Shaping a nanobody against a mycobacterial YceI-like protein

The starting design was a 112-residue nanobody set against a lipid/polyisoprenoid-binding YceI-like domain-containing protein from Mycobacteriaceae. All structures and outcomes here were computed, and none was tested by experiment. Residues are numbered sequentially along each chain, without an antibody numbering scheme.

Target sequence, possibly one domain of the protein: MSAVTTFLSSPEAVGVWSLDTEQSSIRFENGTMWGALKVRGAFTDFSGSGEIKDAKTVSGRIDIKAASIDTGLGTRDHDLRRSNFFDTDHYPDITIVVKSGEPAGGDAARLNADLTVKGITGPLPLKVDITPLGDGGVRLTTETTVTRKQFAVEGNFLGMVGNKTKLKASVVFRKV

Starting nanobody: EVQLVESGGGLVQAGGSLRLSCVASGITLGGNANAWYRQPPGNERDWVATIYGGKAYYADSVKGRFTVSRDNAKNTLYLQMNSLEPEDTATYYCWDSKSGIWGQGTLVTVSS

Predicted starting complex, target first:
Amino acid sequence: MSAVTTFLSSPEAVGVWSLDTEQSSIRFENGTMWGALKVRGAFTDFSGSGEIKDAKTVSGRIDIKAASIDTGLGTRDHDLRRSNFFDTDHYPDITIVVKSGEPAGGDAARLNADLTVKGITGPLPLKVDITPLGDGGVRLTTETTVTRKQFAVEGNFLGMVGNKTKLKASVVFRKV
Amino acid sequence: EVQLVESGGGLVQAGGSLRLSCVASGITLGGNANAWYRQPPGNERDWVATIYGGKAYYADSVKGRFTVSRDNAKNTLYLQMNSLEPEDTATYYCWDSKSGIWGQGTLVTVSS
Repeated sequence: MSAVTTFLSSPEAVGVWSLDTEQSSIRFENGTMWGALKVRGAFTDFSGSGEIKDAKTVSGRIDIKAASIDTGLGTRDHDLRRSNFFDTDHYPDITIVVKSGEPAGGDAARLNADLTVKGITGPLPLKVDITPLGDGGVRLTTETTVTRKQFAVEGNFLGMVGNKTKLKASVVFRKV
Repeated sequence: EVQLVESGGGLVQAGGSLRLSCVASGITLGGNANAWYRQPPGNERDWVATIYGGKAYYADSVKGRFTVSRDNAKNTLYLQMNSLEPEDTATYYCWDSKSGIWGQGTLVTVSS
């Protein structure tokens, strides 16, 4: 019996869930032109909610403040907020909306989500691993690759090349 | 009713060309991004090209060979595919960012 199947069959699953930002992280890494070097960063200001109405009806939303990007270099972080990259003055939020989800075997689920960056929405299919925390909370972890040009995120910045970014998220949800 | 309908797929020899069309009804294209994605047999759906704000963006694998465009009078998104390679074999899907909907796809097969 998988943890996902057990969770979704539980009467405790039904309801509204809130993201626990303090125990969550949304990180990314970007390769460089020639290989093993990586630029790593995080978004430090985000919130979210989800709802389970029954085992087949799952929805959710995460709002990420684009200006909260932190790569450890202030000059780089400033450049990433500019108009040719995230343009955070005009597009303060990066949004993930989960429209549906289904078990994917074991402790995993597949989520049908959309990602909005710079006002452009594209599909974001996710495979997430679900870990109950023993206190009623649930941790979702995922890694996925996002192609930045599909969201008109362009511009040369500080050693990051190519148009693919690995997103690494570990988010905790708690029932409200 | 909002609908995207792709057409123009088919069988073509390597080095050949095809032009795909995506006709929208129930919405007006161009209010946000419009895009082409493709799903090779047995693989995930991959991004191909986006048109937004009069600019076009391309996946590295198709840049220089494919051209995305939109005809507002016909409410139609196009993908001109030149110098086709067997690796371009896929079902091609139209995407409208504002409505969040897909077309049903059109199959392109490139033979060697």

The nanobody covered a strand and a neighbouring helix. Its A33, Y37, Y52, W95 and W102 rested along target strand residues I120 to P123, while N32, W95 and S97 hydrogen-bonded to the backbone at G119 or T121. At the helix, framework W47 lay against target K149 and Q150, and Y37 hydrogen-bonded to Q150. Binder Y57 and K55 both reached target E154, through a hydrogen bond and a salt bridge respectively. Each trial mutated the best design so far, called the working design.

The first trial made Y52W/Y57F in CDR2, and predicted affinity fell. The larger W52 kept its contact with target I120 and added A152. F57, lacking the tyrosine hydroxyl, lost the hydrogen bond to target E154 and no longer touched K149. The binder's K55 salt bridge also disappeared. These polar losses may have outweighed the added surface, although the two mutations were not separated.

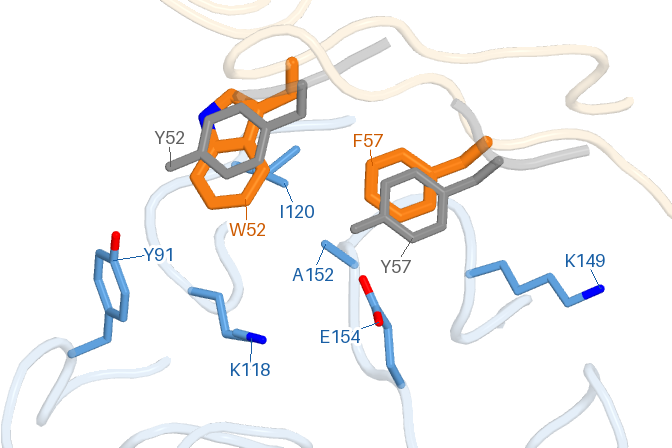
Y52W/Y57F near target I120, K149, A152 and E154, with old side chains gray, new ones orange and target residues blue. Only one of the repeated predictions is pictured each time, with dashes for its possible hydrogen bonds; the text follows the consensus of the predictions, so the two can differ.

After A33P in CDR1, predicted affinity stood far below that of the working design. Alanine had nestled against target I120, but the variant could not be placed reliably. Proline restricts the backbone and removes its amide hydrogen, which may have distorted the loop.

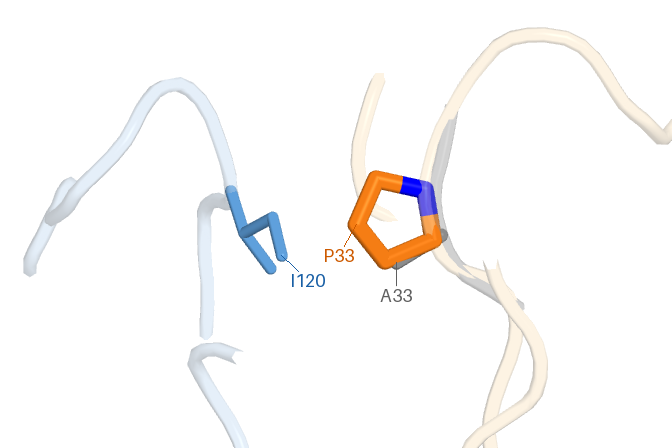
A33P beside target I120, with the variant laid onto the earlier pose.

With Y57F/G100D, the modelled complex seemed far more loosely bound. No dependable pose emerged. Position 57 again lost the hydroxyl that had bonded to target E154, while CDR3 position 100, which had only grazed target K99, acquired a charge. F57 had allowed a pose in the first trial, which casts suspicion on the aspartate without proving it responsible.

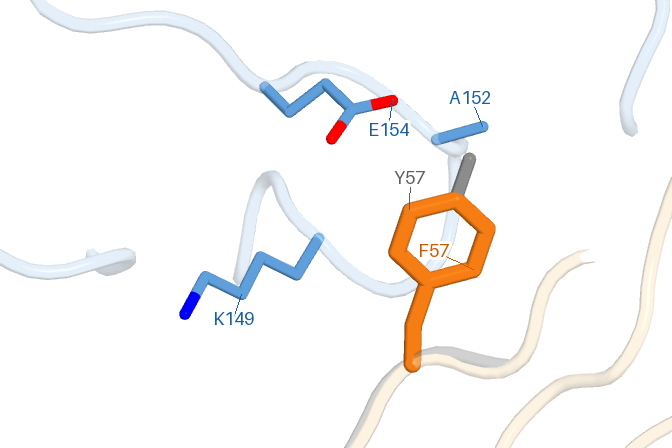
Y57F near target K149, A152 and E154, with the variant laid onto the earlier pose.

S97T in CDR3 lowered predicted affinity. Serine had hydrogen-bonded to the backbone of target T121, whereas threonine simply leaned against I120 and T121. Its extra methyl group probably made the bonding geometry harder to reach.

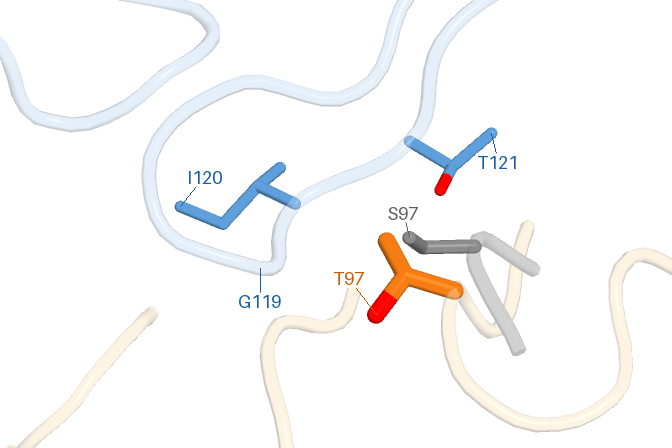
S97T beside target G119, I120 and T121.

Predicted affinity after K55F/Y58L lay far below that of the working design. Phenylalanine could not replace the lysine's salt bridge to target E154, and leucine replaced a tyrosine that had only brushed target K149 and N163. Without a credible pose, the lost charge pair and a disturbed CDR2 both remained possible explanations.

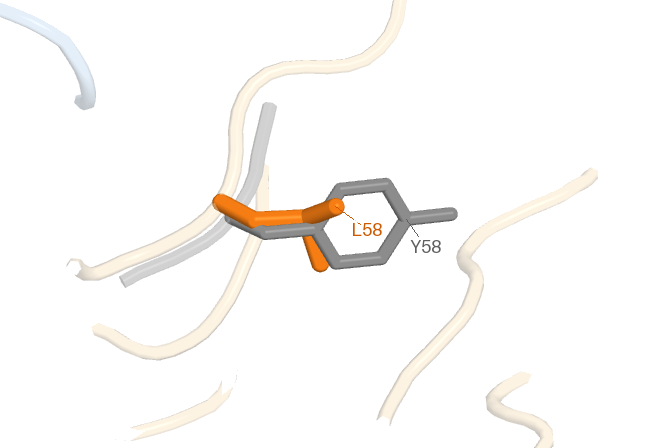
Y58L, with no target residue close enough to be drawn.

With Y57Q, the modelled complex seemed more loosely bound. The tyrosine had lain across target K149, A152 and E154, but glutamine only skimmed this patch, and the pose shifted. New contacts, including a backbone hydrogen bond between binder K98 and target K99, apparently did not make up for losing the ring, the K55 salt bridge and the A33 contact with target I120.

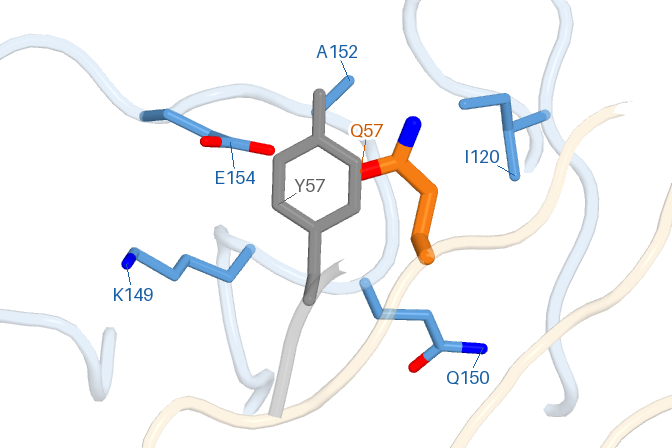
Y57Q among target I120, K149, Q150, A152 and E154.

The next trial made G31D/Y57I, and predicted affinity rose. Position 31 in CDR1 had no steady target contact before or after. Isoleucine gave up the hydrogen bond to target E154 and settled against I120 and Q150 in a shifted pose. Binder A33 moved from target I120 to T121, and S97 and K98 formed backbone hydrogen bonds with target K99, while the K55 salt bridge was lost. A branched hydrophobic side chain plausibly suited this arrangement, but neither mutation could be credited alone. Both entered the working design.

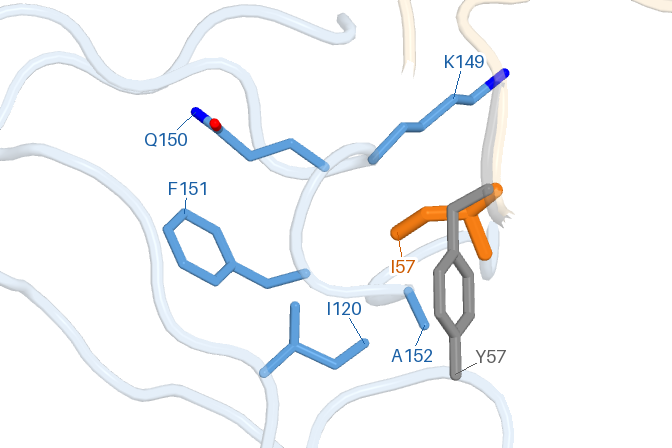
Y57I near target I120, K149, Q150 and A152, with the old binder laid onto the new pose.

After A33L/K98Q, predicted affinity stood far below that of the new working design. The variant had no reliable pose. Alanine had sat against target T121, where leucine may have been too bulky. Binder K98 had formed a backbone hydrogen bond with target K99, which glutamine could in principle retain, but its part in the outcome was unresolved.

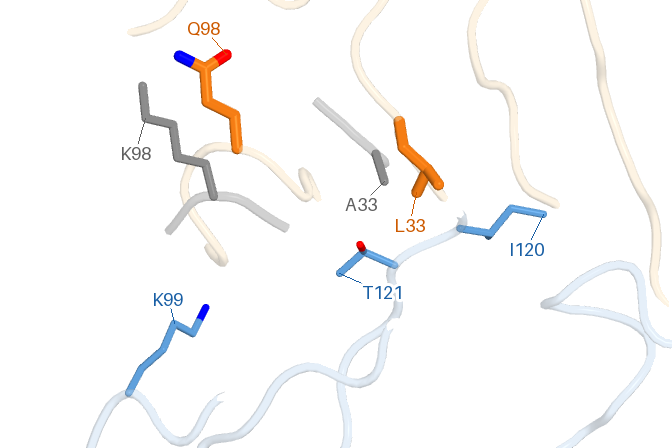
A33L/K98Q near target K99, I120 and T121.

With Y52R, the modelled complex seemed much more loosely bound. Tyrosine had only grazed target G119 in this pose, whereas arginine hydrogen-bonded to that backbone and touched I120. Binder A33 lost its contact with target T121. The new bond may not have repaid the cost of placing a flexible, charged group beside a hydrophobic residue.

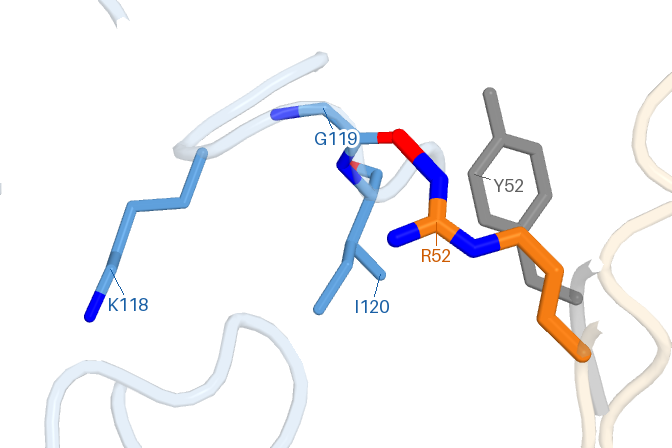
Y52R beside target K118, G119 and I120.

G100S raised predicted affinity. Glycine had scarcely reached target K99 and N112, but serine hydrogen-bonded to both K99 and D114, although the backbone bonds from binder S97 and K98 were lost. A small hydroxyl can both accept and donate hydrogen bonds, which probably suited these oppositely charged partners. The nearby D114 also offered a possible reason why the earlier aspartate variant had fared poorly. S100 was carried forward.

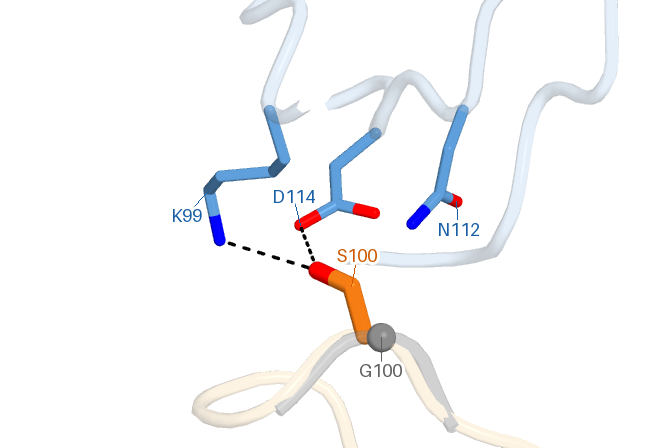
G100S with target K99, N112 and D114.

When Y52R was tried in this background, predicted affinity again fell far below that of the working design. Tyrosine now rested against target I120, and arginine kept that contact while bonding to the G119 backbone. The contacts did not explain the drop, though the repetition suggested that arginine itself was poorly suited here.

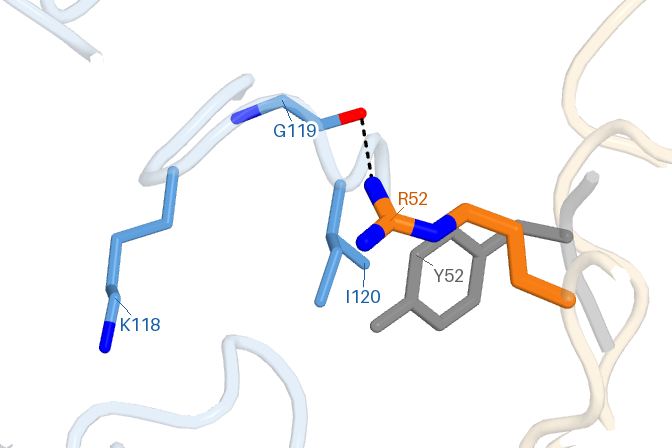
Y52R in the S100 background, near target K118, G119 and I120.

With S97W, the modelled complex seemed far more loosely bound. Serine had fitted against target T121, and the tryptophan variant yielded no trustworthy pose. There was probably too little room along the strand for an indole ring.

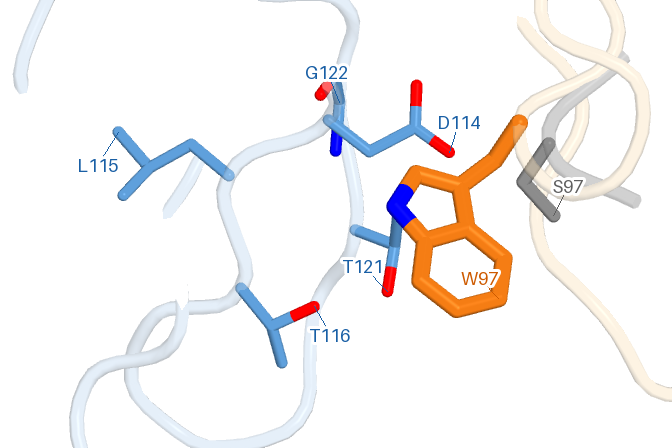
S97W near target D114, T116, T121 and G122, with the variant laid onto the earlier pose.

The reversion I57Y left predicted affinity about unchanged. In place of isoleucine's contact with target Q150, tyrosine regained K149, A152 and the hydrogen bond to E154. The original contacts of binder N32, A33 and K55 returned too. In exchange, binder D60 lost the salt bridge it had by then formed with target K149, S97 left T121, and S100 lost its bond to K99. The two sets of contacts appeared comparable, so isoleucine was not essential in this background. The working design kept I57.

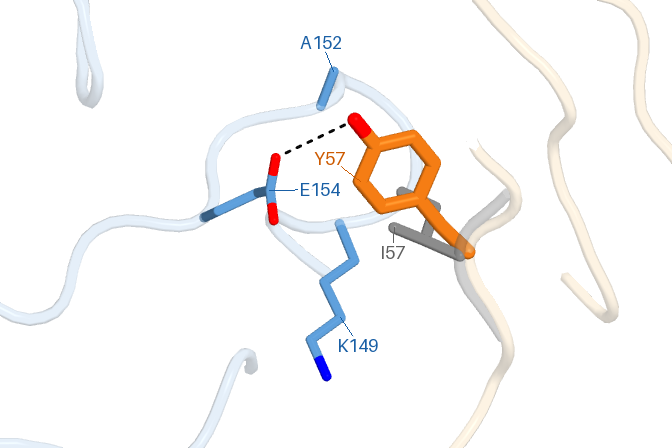
I57Y near target K149, A152 and E154, with the old binder laid onto the new pose.

Predicted affinity after S97E stood far below that of the working design. Glutamate kept serine's contact with target T121 and even added a hydrogen bond. Partly burying a charge may have cost more than the bond returned. Since threonine and tryptophan had also fared worse, limited space was a plausible common cause.

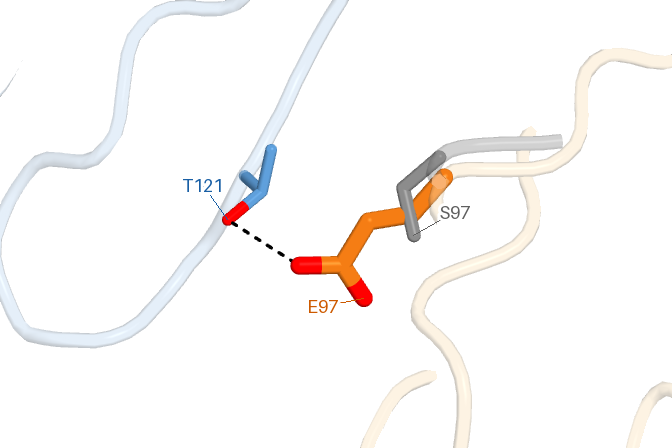
S97E beside target T121.

With N34M in CDR1, the modelled complex seemed more tightly bound. Neither asparagine nor methionine touched the target steadily, so the contacts did not explain the gain. Methionine may have improved the nanobody's internal packing and steadied the neighbouring A33. The mutation was kept.

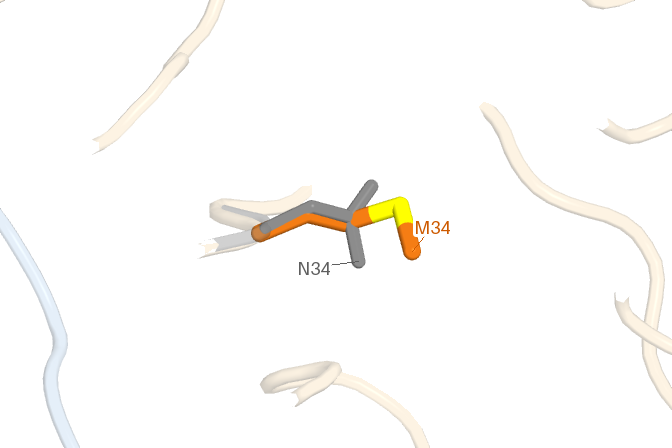
N34M, with no target residue close enough to be drawn.

The best design overall carried G31D/N34M/Y57I/G100S. It was predicted to bind far better than the starting design, with a confidently modelled interface.

Final nanobody: EVQLVESGGGLVQAGGSLRLSCVASGITLGDNAMAWYRQPPGNERDWVATIYGGKAIYADSVKGRFTVSRDNAKNTLYLQMNSLEPEDTATYYCWDSKSSIWGQGTLVTVSS

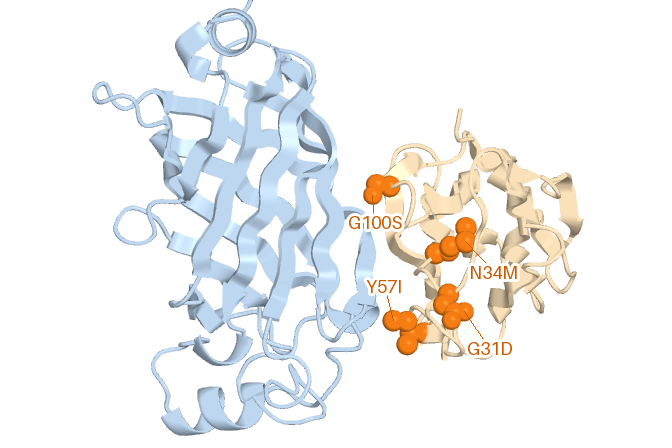
The final complex, with the target pale blue, the binder pale orange and side chains differing from the start as orange spheres.

The predictions favored a binder that spans the target's strand and helix with aromatic side chains. Binder Y52, W95, Y37 and W102 covered target I120 to P123. At the helix, W47 lay against target K149 and Q150, Y37 hydrogen-bonded to Q150, and D60 paired with K149. Position 57 accepted either isoleucine against target Q150 or tyrosine reaching E154. Small residues were favored beside target T121, with alanine at binder position 33 and serine at 97, and a serine at 100 linked target K99 and D114. Away from the contact surface, methionine was preferred to asparagine at 34.

The predictions disfavored proline at 33, arginine at 52, glutamine at 57 and every larger residue tried at 97. Leucine at 33, phenylalanine at 55 or 57 and aspartate at 100 were suspect, but were tried only alongside other mutations. An added hydrogen bond was not enough in itself: the arginine and glutamate variants each gained one and were predicted to bind far worse.